Designing a nanobody against ferrous iron transport protein A

The target, ferrous iron transport protein A: MSKRIVPLNCLPIGKKGKVVKLISEGIIRRRMLDIGLIPDTVVEAVQKSPSGDPTAYYIRGAVMALRSEEAGKILVEMA

The starting nanobody, numbered sequentially along the chain: EVQLVESGGGLVQAGGSLRLSCAASGFIDDNSVLTWYRQAPGKEREWVAAIASGDITIYADSVKGRFTISRDNSKNTVYLQMNSLKPEDTAVYYCNVFRKGRDGTYYDYWGQGTQVTVSS

All structures and binding effects here are model predictions, not experimental findings.

Is I58W + F98E predicted to bind less well than its parent, the starting design? Yes, it is expected to bind far less well. In the parent, the binder's Ile58 in CDR2 rests on target Pro7, and Phe98 in CDR3 lies against target Val20 and Lys21. The variant has no reliable pose. Tryptophan may crowd the first site, or glutamate may be a poor partner for valine at the second. Neither swap is kept.

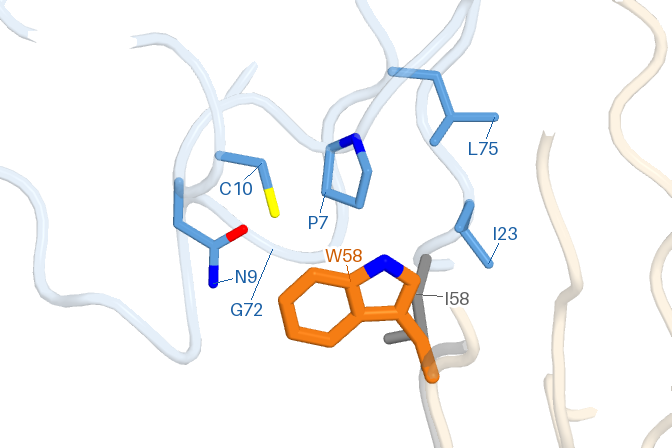
I58W laid onto the parent's pose near target Pro7, Ile23 and Leu75, with the old side chain gray, the new one orange and target residues blue. Only one of the repeated predictions is pictured each time, with dashes for its possible hydrogen bonds; the text follows the consensus of the predictions, so the two can differ.

Is S53G + I58L predicted to bind more tightly, and so worth synthesizing? Probably not; predicted binding looks about the same. The binder's Ser53, in CDR2, touches target Arg4 and Ile5 and holds the Ile5 backbone through both its hydroxyl and its own backbone. Glycine keeps the backbone pairing and adds a hydrogen bond to Arg4, while Leu58 still meets Pro7. This suggests the hydroxyl is dispensable. The parent stays.

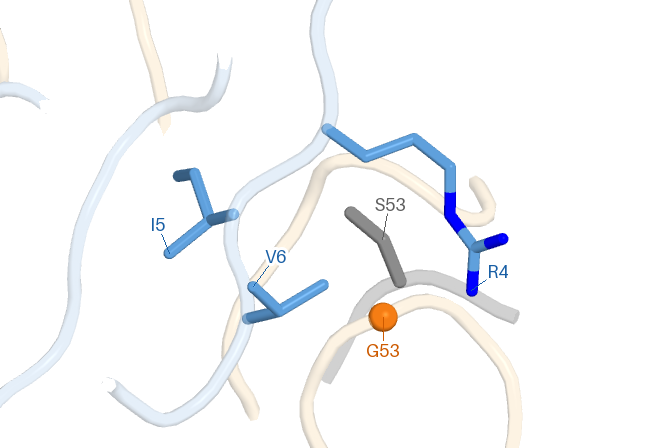
S53G beside target Arg4, Ile5 and Val6.

True or false: S53K + I58P changes predicted binding very little? False; predicted binding deteriorates sharply, and no dependable pose emerges. A long, positive lysine replaces the serine beside target Arg4, which is also positive. Proline, replacing the isoleucine on Pro7, restricts the binder's backbone and lacks an amide hydrogen. Either could disturb CDR2, and both are dropped.

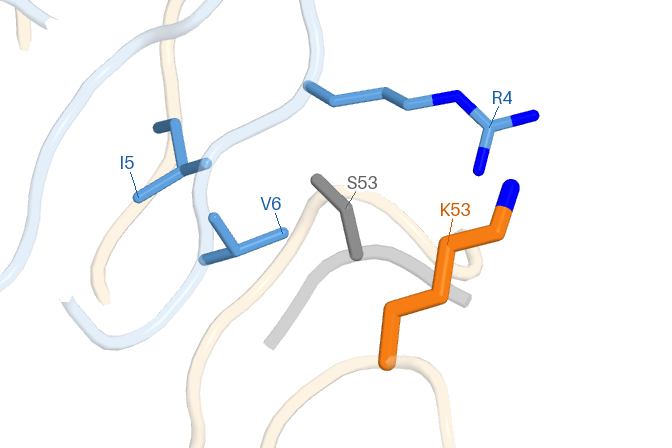
S53K with target Arg4, Ile5 and Val6.

How does F98W + Y106K compare with the parent? The model expects it to underperform. Trp98 touches target Ile5 and Val20 but leaves Lys21, and the binder's Asp108 loses its salt bridge to that lysine. In CDR3, Tyr106 covers target Ile5, Val20 and Glu77 and hydrogen-bonds to Glu77; lysine trades all this for a salt bridge with target Asp40. That bridge and extra contacts around target Ile23 apparently fail to repay the losses, so the parent stands.

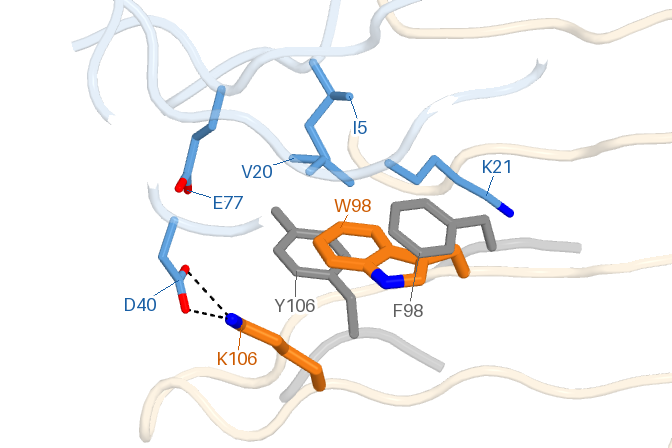
F98W + Y106K among target Ile5, Val20, Lys21, Asp40 and Glu77.

Does modelled binding survive S53I + I58F intact? No, it is predicted to weaken. Phe58 reaches beyond Pro7 to target Ile23 and Gly72, but Ile53 touches only Arg4 and forfeits the hydrogen bonds to Ile5. The binder's Asn31 moves from target Ser2 to Ile5, and its Ile56 leaves target Val6. Broader nonpolar contact may be a poor exchange for backbone pairing with the target's strand. The pair is set aside.

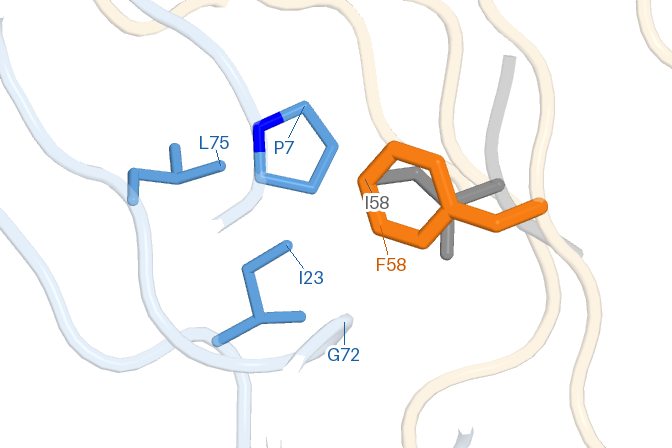
I58F near target Pro7, Ile23, Gly72 and Leu75.

Would K100R + Y106M be expected to bind less well than the parent? No, it is predicted to bind better. Arg100 in CDR3 keeps the salt bridge that lysine makes with target Glu77. Met106 only grazes target Ile5 and Val20 and lacks tyrosine's hydrogen bond, while Asn31 gains contact with target Ser2 and Lys3, and Ile58 with Ile23. Arginine's broad charged group may suit the glutamate, but the contacts do not clearly explain the gain. Both swaps enter the new parent.

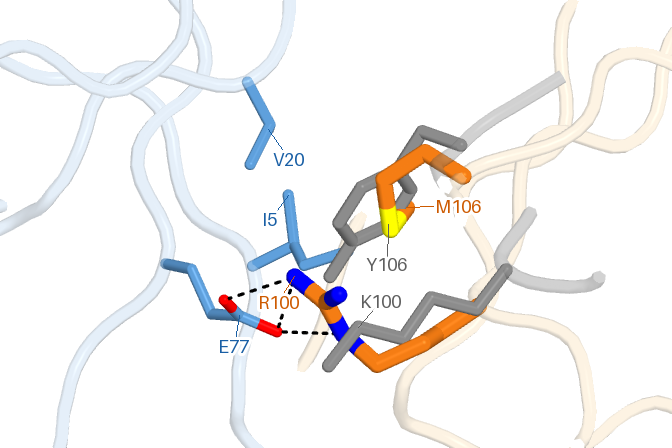
K100R + Y106M with target Ile5, Val20 and Glu77.

Is R100K + D108Q worth making, judged by its predicted affinity? No, it is expected to bind far worse, and the model cannot place it with confidence. The parent has CDR3 salt bridges from Arg100 to target Glu77 and from Asp108 to target Lys21. Lysine at 100 forms its bridge in the starting design, so suspicion falls mainly on neutral glutamine, which cannot match the charge of Lys21. The parent is unchanged.

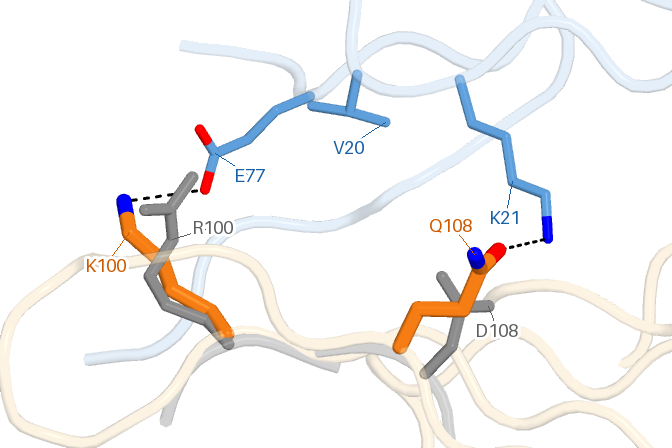
R100K + D108Q near target Val20, Lys21 and Glu77.

True or false: A50V + Y107R makes little difference to computed binding? False; predicted binding improves. Ala50 in CDR2 has no lasting target contact, whereas valine reaches Ile23, a loop residue that the binder's Ile58 now releases. Position 107 in CDR3 makes no steady contact as either tyrosine or arginine. The new nonpolar pairing is the visible explanation, though an indirect effect of Arg107 cannot be excluded. Both are carried forward.

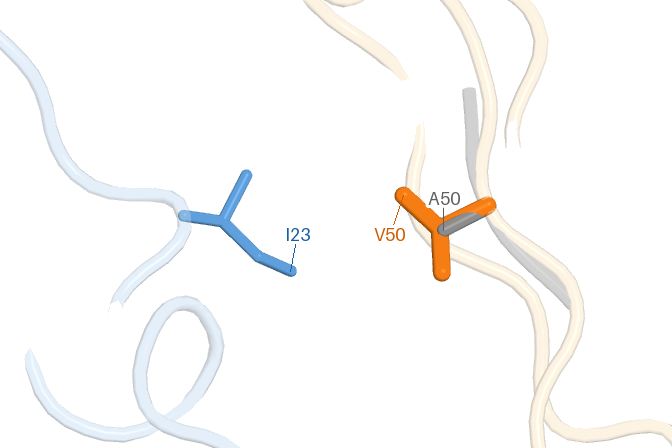
A50V beside target Ile23.

How does S53V + D108G measure up to the parent? It is expected to fall far short, and it yields no trustworthy pose. Valine puts a branched side chain where serine pairs closely with the backbone of target Ile5, and glycine removes the charge facing Lys21. Both changes echo earlier setbacks, so the blame cannot be divided. Neither is retained.

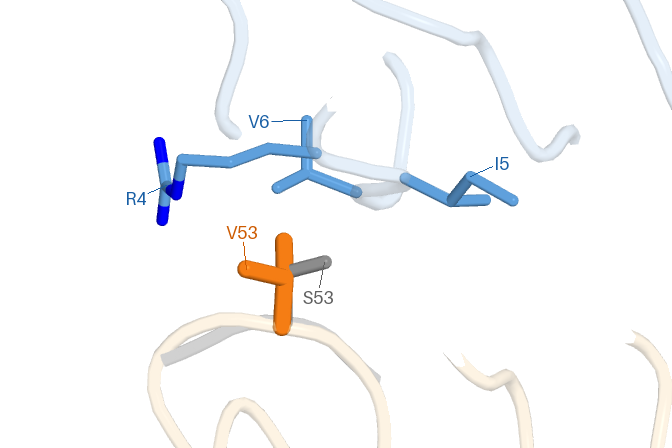
S53V laid onto the parent's pose beside target Arg4, Ile5 and Val6.

Does modelled binding come through S53N + F98L intact? No, it is predicted to be much weaker, and the binder shifts on the target. Asn53 touches Arg4 but loses the Ile5 hydrogen bonds, and Leu98 keeps Lys21 but loses Val20. The binder's Ile56 and Ile58 leave target Cys10 and Pro7, respectively, and the Asp108 salt bridge breaks. Polarity alone seems insufficient at 53, where small size may matter more. The parent remains.

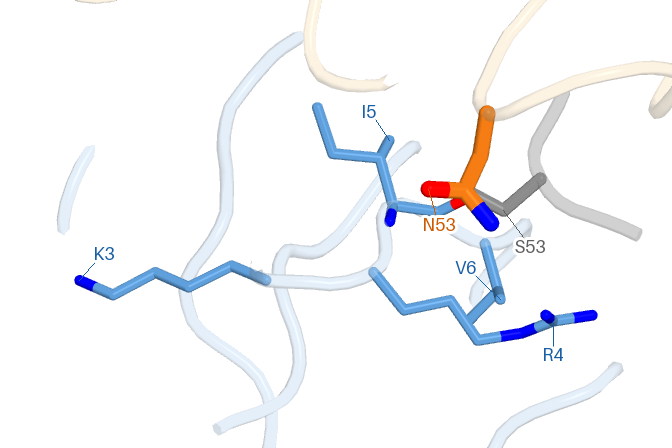
S53N with target Lys3, Arg4, Ile5 and Val6.

Would I58L + M106Y be expected to bind less well than the parent? Yes, the model predicts weaker binding. Leu58 keeps target Pro7 and adds Gly72. Where Met106 touches only Val20, tyrosine regains Ile5 and Glu77, hydrogen bond included. These richer contacts do not explain the decline. Since Leu58 was tolerated earlier and Met106 arrived in an improved design, methionine may be the better fit, though no round tests it alone. Both swaps are discarded.

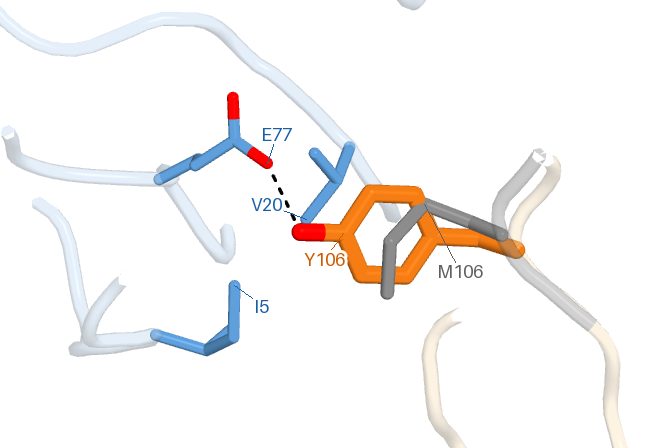
M106Y against target Ile5, Val20 and Glu77.

Does A52L + F98I merit synthesis on the strength of its predicted binding? No, it is expected to bind far worse, with no convincing pose. Ala52 in CDR2 just brushes target Ile5 and Pro7, and leucine may be too long for that space. Isoleucine at 98 stays nonpolar but lacks the flat ring that spans target Val20 and Lys21. The parent carries on.

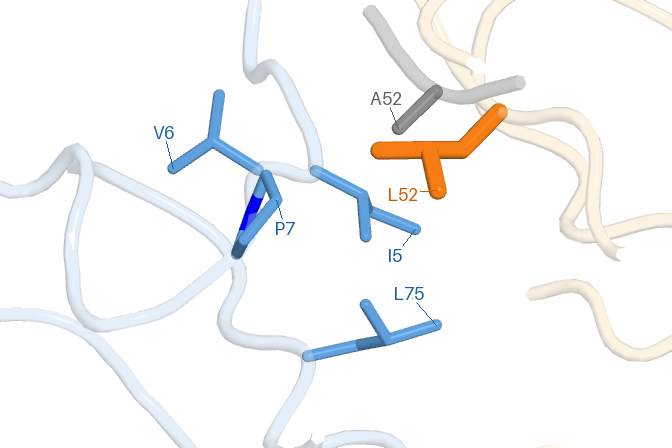
A52L among target Ile5, Val6, Pro7 and Leu75.

True or false: V33H + V50P leaves computed binding much as it is? False; predicted binding deteriorates greatly, and the pose becomes uncertain. Val33 in CDR1 sits against target Ile5 and Leu75, and Val50 against Ile23. Histidine brings a larger, polar ring to this greasy patch, while proline may distort the binder's backbone. Both valines stay.

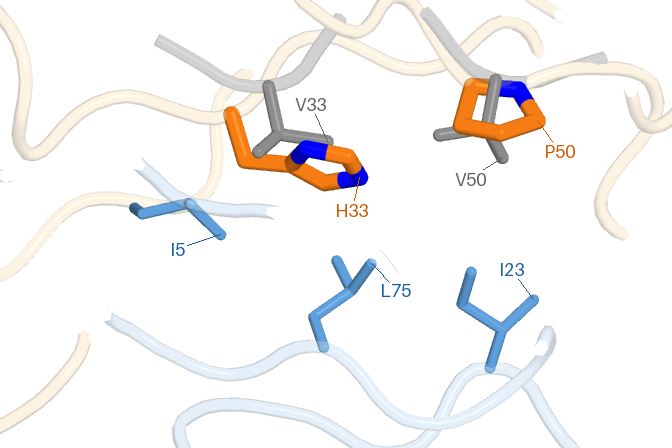
V33H + V50P laid onto the parent's pose near target Ile5, Ile23 and Leu75.

How does N96M + F98Y fare against the parent? It is predicted to do far worse. Asn96 in CDR3 lightly touches target Lys21, but methionine grazes Arg4 instead. Tyr98 lies on Arg4 and Val6, leaving phenylalanine's place on Val20 and Lys21, and the binder's Val33 loses Leu75. Such different partners suggest that the binder is seated differently, so even these uncharged swaps may upset the fit. Neither goes forward.

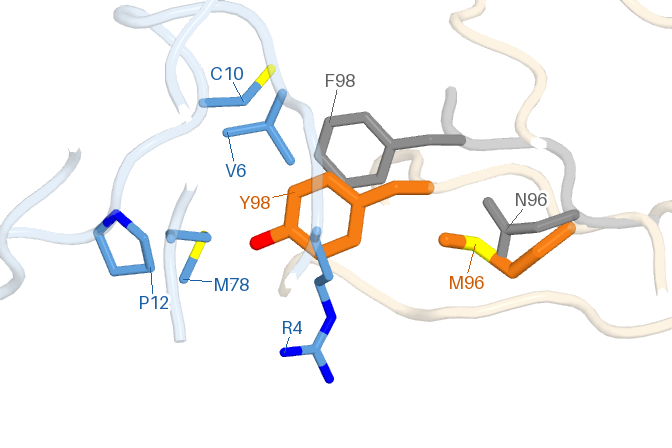
N96M + F98Y with the old binder laid onto the new pose, near target Arg4, Val6, Cys10, Pro12 and Met78.

Does modelled binding survive N31S + A52V intact? Yes, and it is predicted to improve. Asn31 in CDR1 touches target Ser2 and Lys3 and hydrogen-bonds to the backbone of Ser2 and Arg4; serine keeps the Ser2 contact and bonds to the Lys3 backbone instead. Val52 exchanges alanine's faint contacts for packing against target Leu75, although the binder's Ile56 loses Cys10. Valine plausibly fills a space that longer leucine may overfill. This pair makes the new parent.

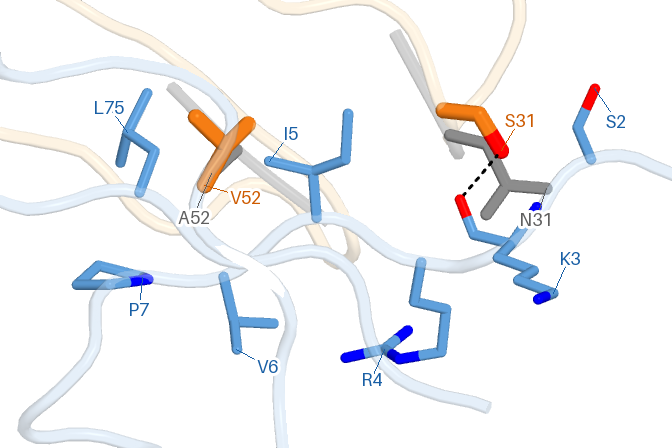
N31S + A52V near target Ser2, Lys3, Arg4, Ile5 and Leu75.

Would S31N + F98L be expected to bind less well than the parent? Yes, weaker binding is predicted. Asn31 touches target Ser2 and Lys3, with its hydrogen bond going to the backbone of Ser2 in place of Lys3. Leu98 again holds Lys21 without Val20. Salt bridges disappear between binder Asp30 and target Arg4, and between binder Asp108 and target Lys21. Each swap may unsettle a nearby charge pair, and the parent is kept.

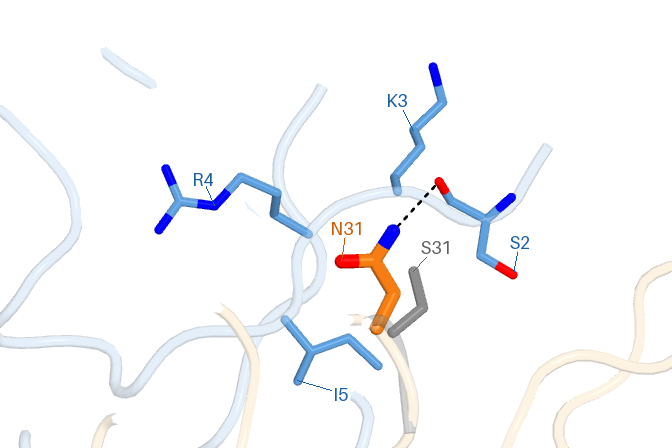
S31N beside target Ser2, Lys3, Arg4 and Ile5.

Is V33L + F98M worth synthesizing, going by its computed affinity? No, it is predicted to bind far worse. Leu33 keeps target Leu75 but trades Ile5 for Lys21, while Met98 touches the same residues as phenylalanine. Ser31 loses its hydrogen bond to Lys3, and the binder's framework Trp47 loses packing with target Glu25 and Lys73, though Trp47 and Ile58 gain contacts with Ile23. The longer leucine may nudge the interface out of place, or flexible methionine may support it less firmly than a ring. Neither swap is adopted.

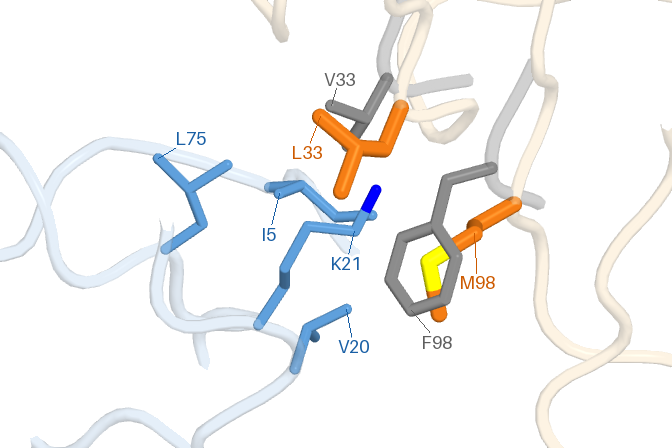
V33L + F98M with target Ile5, Val20, Lys21 and Leu75.

The best design combines N31S + A50V + A52V + K100R + Y106M + Y107R. It has a confidently modelled interface and is predicted to bind far better than the starting nanobody.

Its sequence is: EVQLVESGGGLVQAGGSLRLSCAASGFIDDSSVLTWYRQAPGKEREWVAVIVSGDITIYADSVKGRFTISRDNSKNTVYLQMNSLKPEDTAVYYCNVFRRGRDGTMRDYWGQGTQVTVSS

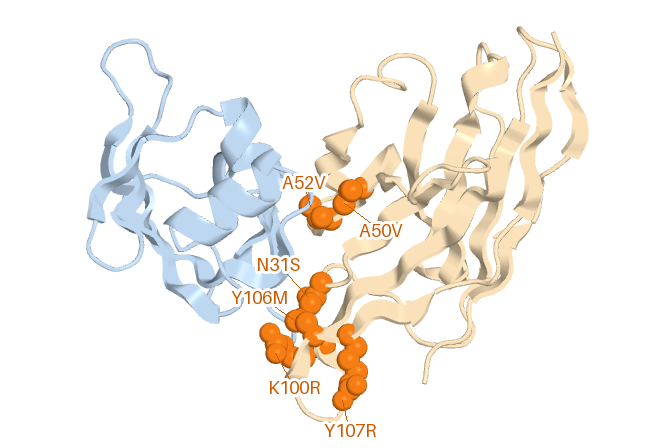
The whole final complex, with the target pale blue, the binder pale orange and side chains that differ from the start as orange spheres.

What does this target want from a binder? The predictions favor compact nonpolar side chains on its hydrophobic patch: binder Val33 on target Ile5 and Leu75, Val52 on Leu75, and Val50 beside Trp47 on Ile23, with Ile56 and Ile58 covering Pro7. They favor a small residue at binder position 53, serine or glycine, that allows backbone pairing with target Ile5, and a small polar one at 31 to meet the backbone near the target's N-terminus.

In CDR3, the predictions favor Phe98 across target Val20 and Lys21, with methionine at 106 also on Val20. Around these sit complementary charges: binder Arg100 with target Glu77, Asp108 with Lys21 and, from CDR1, Asp30 with Arg4. Every variant that replaces Phe98 or Asp108 is predicted to bind worse.

The predictions disfavor larger residues at 33 and 53, leucine at 52, aromatic rings at 58, and proline at 50 or 58, and they do not reward extra contacts for their own sake. Because the swaps all come in pairs, each preference is an inference from the pattern across rounds.